# Substitutions in a minibinder against an IS5 family transposase

The target is an IS5 family transposase from Enterobacteriaceae.

Target sequence: TRGEIAHLVIDSTGLKVFGEGEWKVRKHGKERRRIWRKLHLAVDSNTHEVVCADLSLNNVTDSEAFPGLIRQTHRKIRAAAADGAYDTRLCHDELSRKKISALIPPRKGAGYWPGEYADRNRAVANQRLSGSNARWK

Starting binder sequence: ETYEEVARRFFRNLRDAAQEFQEDLKKNSSGDPAEVFKKGLARFKAELERAFEEFEEDQEKAGDGDESFEEELRRFLNQ

Here is the predicted structure of the unmutated complex.
Amino acid sequence: TRGEIAHLVIDSTGLKVFGEGEWKVRKHGKERRRIWRKLHLAVDSNTHEVVCADLSLNNVTDSEAFPGLIRQTHRKIRAAAADGAYDTRLCHDELSRKKISALIPPRKGAGYWPGEYADRNRAVANQRLSGSNARWK
Amino acid sequence: ETYEEVARRFFRNLRDAAQEFQEDLKKNSSGDPAEVFKKGLARFKAELERAFEEFEEDQEKAGDGDESFEEELRRFLNQ
């Protein structure tokens, strides 16, 4: 049955396809124009199923594409893993709204966020402690 | 060859590429998960680019179809 997704892994990769004009590629007797787009994927790490996929222009950041990507599925998700490119308020807010545990490493040098980001701020604090002797102050 | 036939072949190629990607992840699941994912993604990307290139060539010969094709692609990508 379509059950709960225990771990969803999110990532993106560059994809060189279709030039300007979306679905039409005009060959005017010259080199075909291709541009970079991003392929955004969400994969169930236990079943290896591709759960969500999206294609964006290259200038859409990973975090900007994330809410729309995640909303493609209505299945319950326990945890979502992604790299630090997704360590943004936008991504954490979306995960919190859907009650999904965020497994996103804070970026190096990340600061604390005011508001209801306790788990994320704890991760920042742990990151600082593991990399510093200052804990003995 | 009609536009509808070109579009059906394109979507078949996309489904095949997605299935191969899932099979790559399953077959190599005992390895480093991050490495397996990246290698599978690289192959998937290559197959997608090949499918788009073939579509561009075939669509040019068949001419333009209805805008419903773009909606079908969006649904395929968004499930």
């Amino acid at each position: 049955t379509r059950g709960e997704i225990a771990h969803l892994v999110i990532d993106s990769t560059g994809l060189k396809v279709f030039g300007e004009g979306e679905w039409k590629v005009r060959k005017h007797g010259k080199e075909r124009r291709r541009i970079w787009r991003k392929l955004h994927l969400a994969v169930d790490s236990n079943t290896h199923e591709v759960v969500c996929a999206d294609l964006s222009l290259n200038n859409v950041t990973d975090s900007e594409a994330f809410p729309g990507l995640i909303r493609q599925t209505h299945r319950k998700i326990r945890a979502a893993a992604a790299d630090g490119a997704y360590d943004t308020r936008l991504c954490h807010d979306e995960l919190s709204r859907k009650k999904i545990s965020a497994l996103i490493p804070p970026r190096k040098g990340a600061g604390y966020w005011p508001g209801e980001y306790a788990d994320r701020n704890r991760a920042v604090a742990n990151q600082r402690l593991s990399g510093s002797n200052a804990r003995w102050k | 060859e009609t536009y509808e036939e070109v579009a059906r072949r394109f979507f078949r190629n996309l489904r095949d590429a997605a299935q191969e990607f899932q099979e790559d992840l399953k077959k190599n699941s005992s390895g480093d998960p991050a490495e397996v994912f990246k290698k599978g993604l690289a192959r998937f990307k290559a197959e997608l680019e090949r499918a788009f290139e073939e579509f561009e060539e075939d669509q040019e010969k068949a001419g333009d179809g209805d805008e419903s094709f773009e909606e079908e692609l969006r649904r395929f990508l968004n499930q």

Every structure and binding outcome here is computed, and none is measured.

## 1. A18L/A42E/K45A

A18L/A42E/K45A is computed to be highly favorable and becomes the parent sequence. The starting binder cannot be placed reliably on the target, whereas this variant can. Yet the new side chains touch little: Leu18 in helix 1 grazes target Val50, Ala45 in helix 2 grazes target Thr13, Gly14 and Leu15, and Glu42 has no consistent partner. Removing a long, charged lysine may let helix 2 approach the target strand, but no substitution can be credited alone.

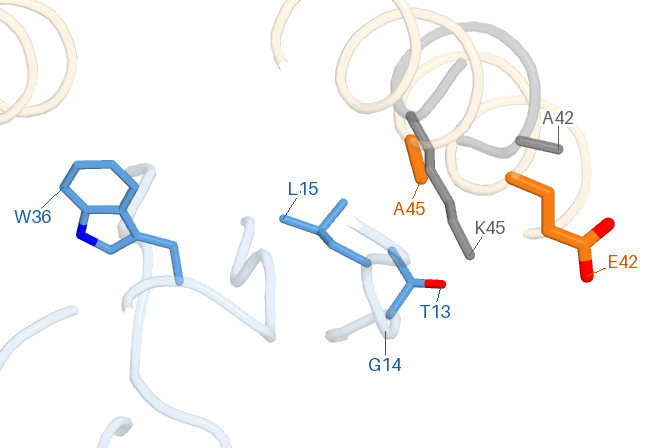
K45A and A42E near target Thr13, Gly14 and Leu15, with old side chains in gray, new ones in orange and target residues in blue. Each close-up shows one of several predicted models, with close polar atoms joined by dashes; the text follows the consensus of the predictions, so the two can differ.

## 2. Q59I/E60L/L77A

Q59I/E60L/L77A is expected to hurt and is not kept. In helix 2, Leu60 trades a salt bridge with target Lys30 for packing against target Arg26, while Ile59 only brushes target Trp23. In helix 3, Ala77 loses the leucine's contacts with target Ala53, Asp54 and Leu55, probably because a methyl group cannot reach them. The binder shifts, and its Arg74 loses a salt bridge to target Asp54.

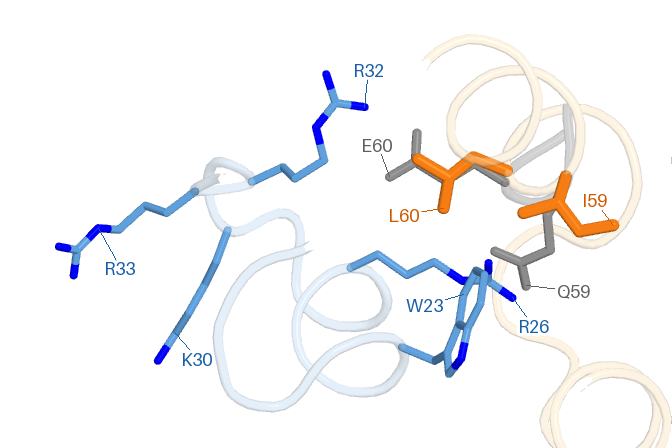
E60L and Q59I beside target Trp23, Arg26 and Lys30.

## 3. Q22E/L48R/E53R

Q22E/L48R/E53R is computed to be strongly unfavorable, leaving no dependable binding mode. In the parent sequence, Gln22 hydrogen-bonds to the backbone of target Val50, Leu48 rests against target Leu15 and Leu39, and Glu53 makes no lasting contact. Glutamate cannot donate a hydrogen bond as glutamine does, and Arg48 would bring charge to a hydrophobic patch. Either could contribute.

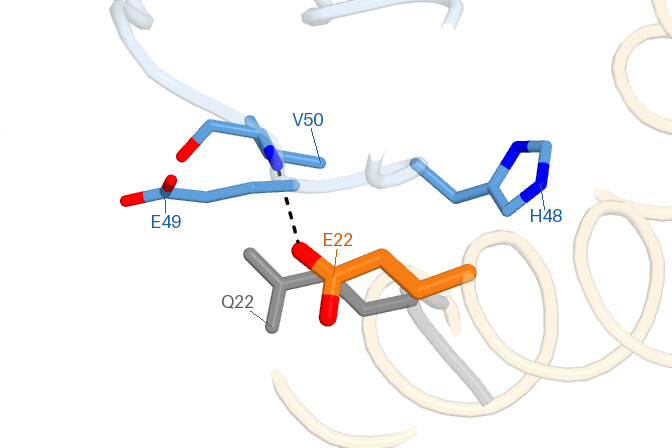
Q22E with target His48, Glu49 and Val50.

## 4. L41N/E57R/D64E

The variant L41N/E57R/D64E is expected to hurt considerably. Binder Leu41, in helix 2, lies across target Asp11, Ser12, Thr13 and Leu41. Asparagine replaces that packing with a hydrogen bond to the backbone of target Ser12. Binder positions 57 and 64 have no regular partners before or after, so the likeliest reading is that a polar bond does not repay the lost packing.

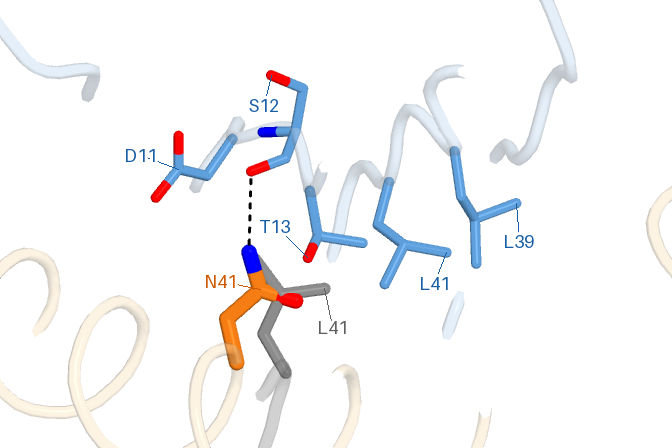
L41N among target Asp11, Ser12, Thr13 and Leu41.

## 5. E56N/F69W/R74L

E56N/F69W/R74L is expected to help greatly, and all three substitutions join the parent sequence. In helix 2, Asn56 turns glancing contacts into a hydrogen bond with the backbone of target Phe18. In helix 3, where Phe69 had no stable contact, the larger Trp69 reaches target Val17, Arg37 and Leu55. Binder Leu74 gives up the arginine's salt bridge to target Asp54 and hydrogen bond to the Leu55 backbone, and instead lies along target Ala53, Asp54 and Leu55.

The binder also moves. Its Gln22 now bonds to the backbone of target His48 and its Phe37 gains target Ile10 and Leu41, while its Phe21 and Leu48 lose some packing. The gain may come from this overall fit as much as from any one side chain.

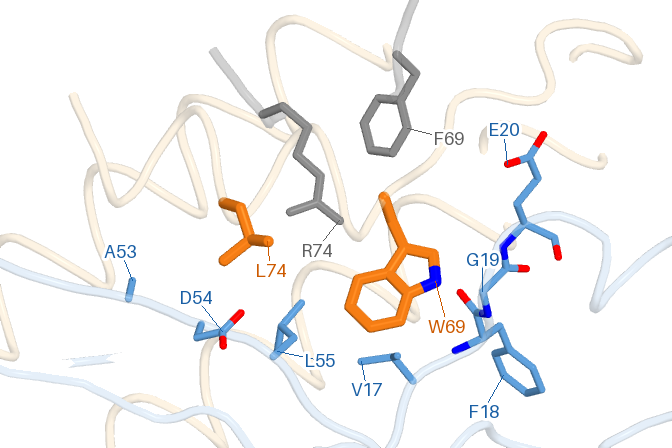
R74L and F69W near target Val17, Ala53, Asp54 and Leu55, with the old binder laid onto the new pose.

## 6. E60Y/E70D/L73M

Against the new parent sequence, E60Y/E70D/L73M is computed to be very unfavorable. Binder Tyr60 gains packing with target Trp23, Asp70 keeps the salt bridge to target Arg37, and both Asp70 and Met73 still meet target Leu55. These contacts do not explain the loss.

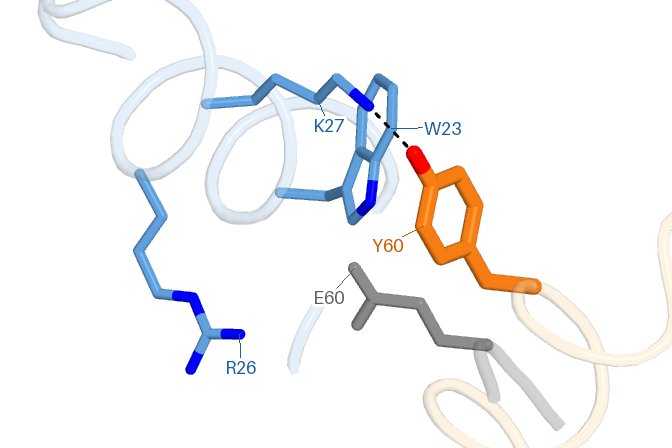
E60Y next to target Trp23, Arg26 and Lys27.

## 7. A34L/L41A/L77R

A34L/L41A/L77R is expected to hurt badly. Binder Ala41 loses all the leucine's packing, and Leu34 only skims target Val9. Binder Arg77 leaves target Ala53 for Gln72 and a salt bridge with Asp54. The binder repositions, gaining contacts through its helix 1 phenylalanines but losing hydrogen bonds to the backbones of target His48 and Lys16. As in variant 4, new contacts appear not to make up for removing binder Leu41.

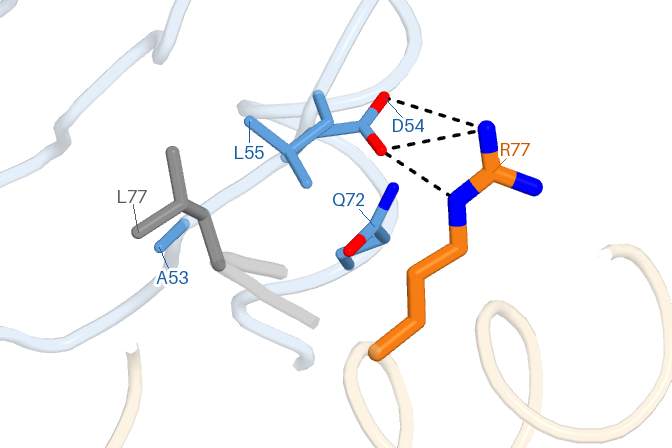
L77R near target Ala53, Asp54 and Gln72, with the old binder superimposed on the new pose.

## 8. A34G/E42Q/E70I

Together, A34G/E42Q/E70I are computed to be strongly unfavorable. Binder Ile70 still meets target Leu55 but cannot form the salt bridge to target Arg37. Contacts at binder positions 34 and 42 are unchanged, although glycine may loosen helix 2, where nearby Phe37 loses target Ile10 and Leu41. The missing charge and a less stable helix are both plausible causes.

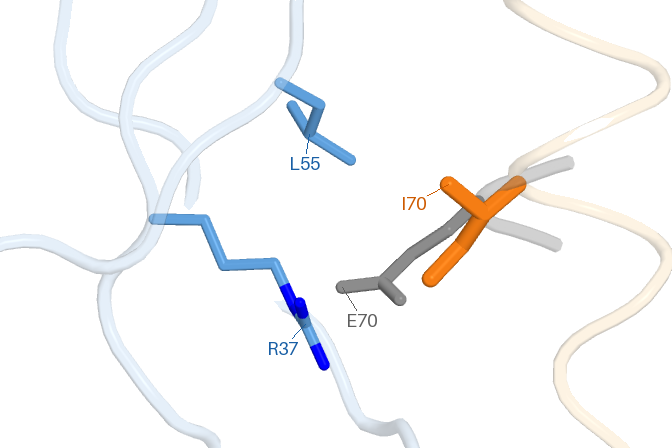
E70I with target Arg37 and Leu55.

## 9. L25A/K26Y/E49S

L25A/K26Y/E49S is expected to hurt substantially. Binder Glu49, in helix 2, lies against target Leu15 and Lys16 and hydrogen-bonds to the Lys16 backbone. Serine, apparently too short, makes only faint contact with this strand. In helix 1, Ala25 keeps target His48 and adds Thr47, but Tyr26 loses its contact. The binder also shifts and its Phe37 loses some packing, so the cost may be shared.

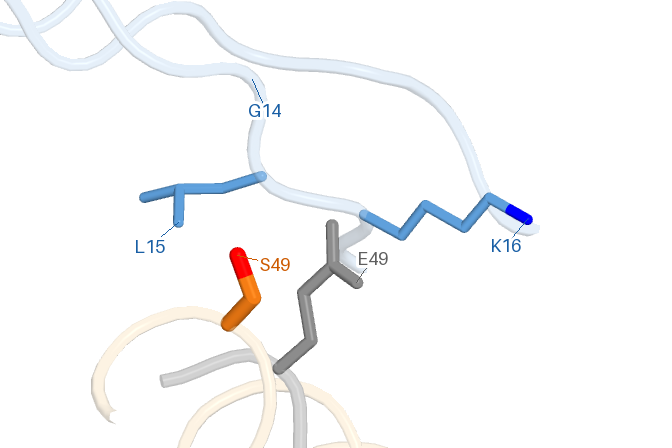
E49S beside target Gly14, Leu15 and Lys16.

## 10. K26R/S68A/L77I

K26R/S68A/L77I is computed to be highly unfavorable, though chemically mild. Binder Arg26 stays against target His48, Ala68 loses a slight touch on target Glu20, and Ile77 keeps target Ala53 while adding Val50. Elsewhere, binder Lys38 loses its salt bridge to target Asp83, and binder Gln22 its packing with target His48. Isoleucine branches close to the backbone and may suit helix 3 less well, but the local contacts offer little explanation.

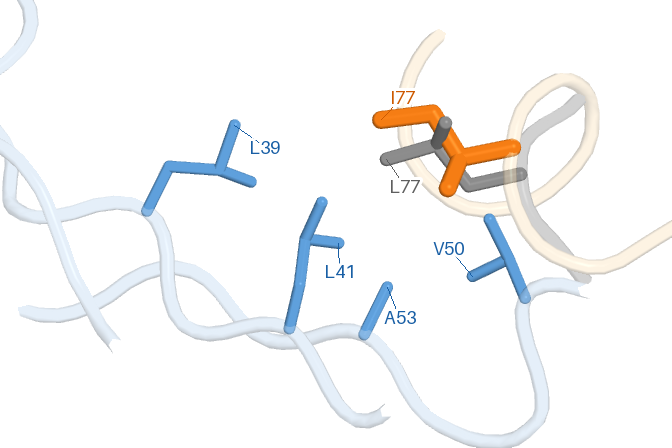
L77I near target Val50 and Ala53.

## 11. A45H/F52H/L77I

The combination A45H/F52H/L77I is expected to hurt severely, and the binder's placement becomes uncertain. Binder Ala45 sits close to target Thr13, Gly14 and Leu15, where a histidine ring may not fit. His52 makes the binder side chain facing target Val17 more polar. With L77I present again, the cause cannot be singled out.

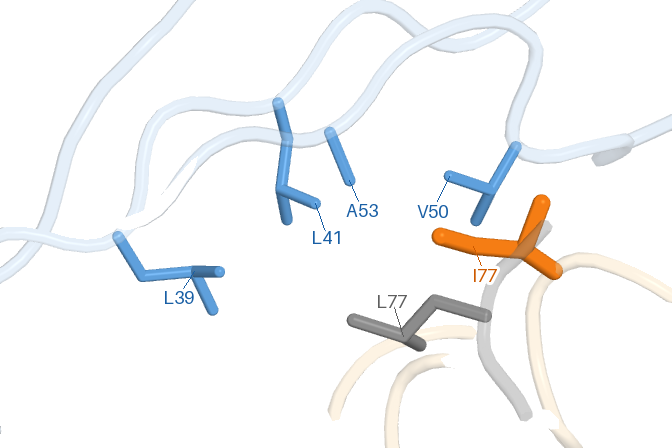
L77I with target Leu39, Leu41, Val50 and Ala53.

## 12. F52L/E60I/L74N

F52L/E60I/L74N is computed to be roughly neutral, and the parent sequence stays. Binder Leu52 and Asn74 keep only light contact with target Val17 and the target's Ala53 to Leu55 strand, respectively, while Ile60 gains packing against target Trp23. Either that gain offsets the losses, or close packing at binder positions 52 and 74 is dispensable.

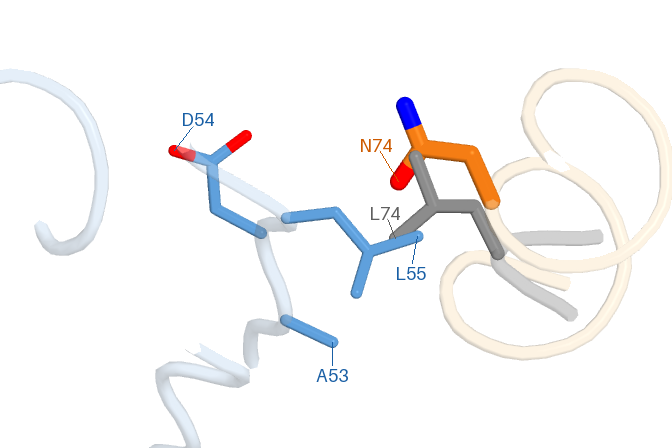
L74N along target Ala53, Asp54 and Leu55.

## 13. L41Q/L48F/E49Q

L41Q/L48F/E49Q is expected to hurt greatly. Binder Gln41 retains target Asp11, Thr13 and Leu41 but loses Ser12, while Phe48 sits more firmly against target Leu15. Binder Gln49 still touches target Lys16, without the backbone hydrogen bond. That missing bond and the cost of burying a polar amide at position 41 may outweigh the added packing.

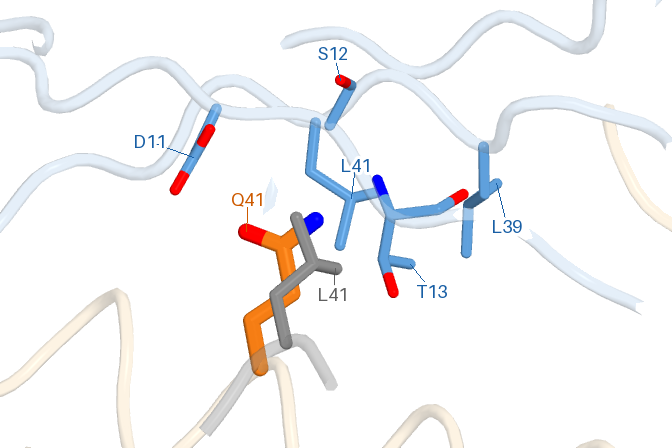
L41Q among target Asp11, Ser12, Thr13 and Leu41.

## 14. F11Q/K26R/E53D

Little change is expected from F11Q/K26R/E53D, which is not carried forward. Binder position 11 stays off the interface, and Arg26 preserves the contact with target His48. Where binder Glu53 only brushed target Arg34, Asp53 forms a salt bridge with it and meets target Phe18. Salt bridges often add little because both charges must shed water, which may apply here. The result also suggests that K26R is not the main problem in variant 10.

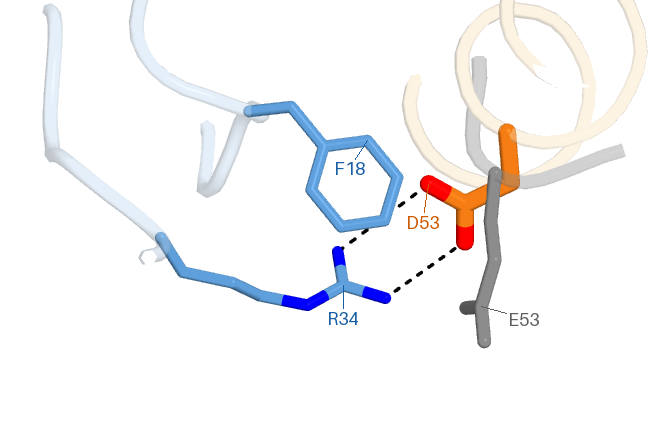
E53D with target Phe18 and Arg34.

## 15. F37K/S68K/L74Y

F37K/S68K/L74Y is computed to be very unfavorable, and no convincing complex emerges. Binder Phe37, in helix 2, covers target Val9, Ile10, Asp11, Leu41 and Val43. Putting lysine on this largely hydrophobic surface is the most plausible cause, though the new charge at binder loop position 68 or the bulkier Tyr74 could contribute.

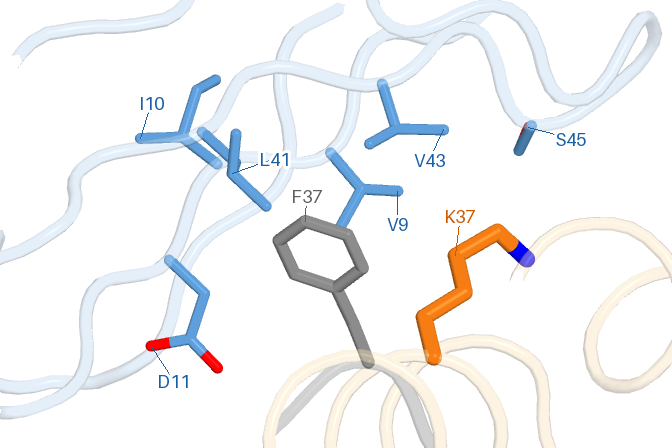
F37K with target Val9, Ile10, Asp11, Leu41 and Val43.

## 16. E49R/E53D/E60D

E49R/E53D/E60D is expected to hurt considerably. Binder Arg49 loses the glutamate's packing and its bond to the target Lys16 backbone, and brings positive charge close to target Arg34. New salt bridges, from binder Asp53 to target Arg34 and binder Asp60 to target Arg26, do not rescue the variant.

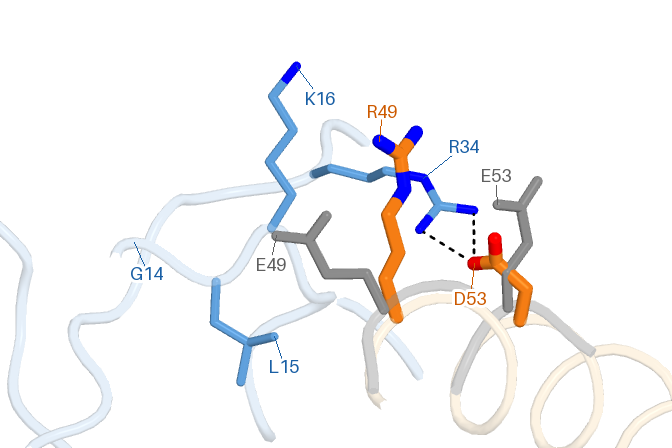
E49R and E53D near target Leu15, Lys16 and Arg34.

## 17. K26F/E49R/E60S

The variant K26F/E49R/E60S is computed to be strongly unfavorable. Binder Phe26 maintains contact with target His48, and Ser60, like the glutamate, has no fixed partner. The clearest change is binder Arg49, which only grazes target Leu15 and Lys16. No close pairing of like charges appears this time, so losing the glutamate's hydrogen bond and snug fit better explains all the variants at this position.

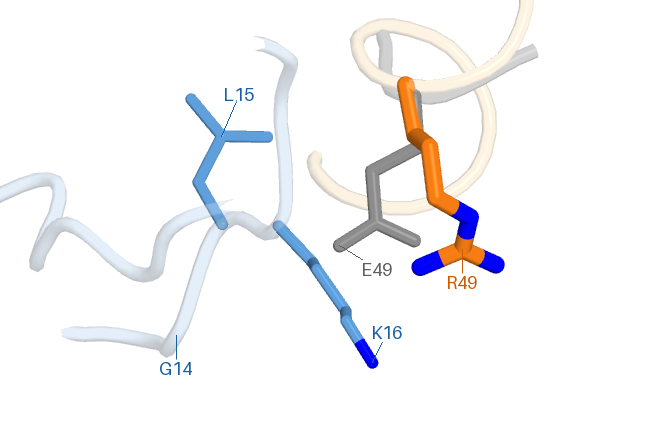
E49R beside target Gly14, Leu15 and Lys16.

## What this target wants from a binder

The best design is variant 5, which carries A18L/A42E/K45A/E56N/F69W/R74L and is computed to be far more favorable than the start.

Final binder sequence: ETYEEVARRFFRNLRDALQEFQEDLKKNSSGDPAEVFKKGLERFAAELERAFEEFNEDQEKAGDGDESWEEELLRFLNQ

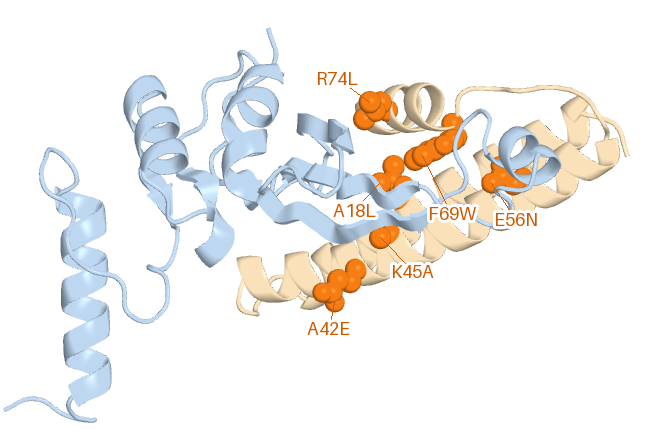
The whole final complex, with the target in pale blue, the binder in pale orange and side chains that differ from the start as orange spheres.

The predictions favor hydrophobic side chains laid across the target's strands, although each position's role is inferred from grouped substitutions. In binder helix 2, aromatic Phe37 and aliphatic Leu41 cover target Val9 to Thr13, and together with Phe21 and Phe44 they surround the target's own Leu41. A small residue appears to suit binder position 45. In helix 3, Trp69, Leu73, Leu74 and Leu77 cover target Ala53 to Leu55.

Around this core, the predictions favor polar side chains of the right reach. The best supported are binder Glu49, bonded to the target Lys16 backbone, and binder Glu70, paired with target Arg37. Binder Gln22 and Asn56 bond to the backbones of target His48 and Phe18, and binder Lys38 pairs with target Asp11 and Asp83.

Binder positions 11, 26, 52, 53, 60 and 74 each tolerate some change. The predictions argue against positive charge at binder positions 37 and 48, small or polar residues at 41, and replacing Glu49, Glu70 or Leu77, even with close relatives. They favor preserving the central packing and backbone hydrogen bonds over adding salt bridges at the edge.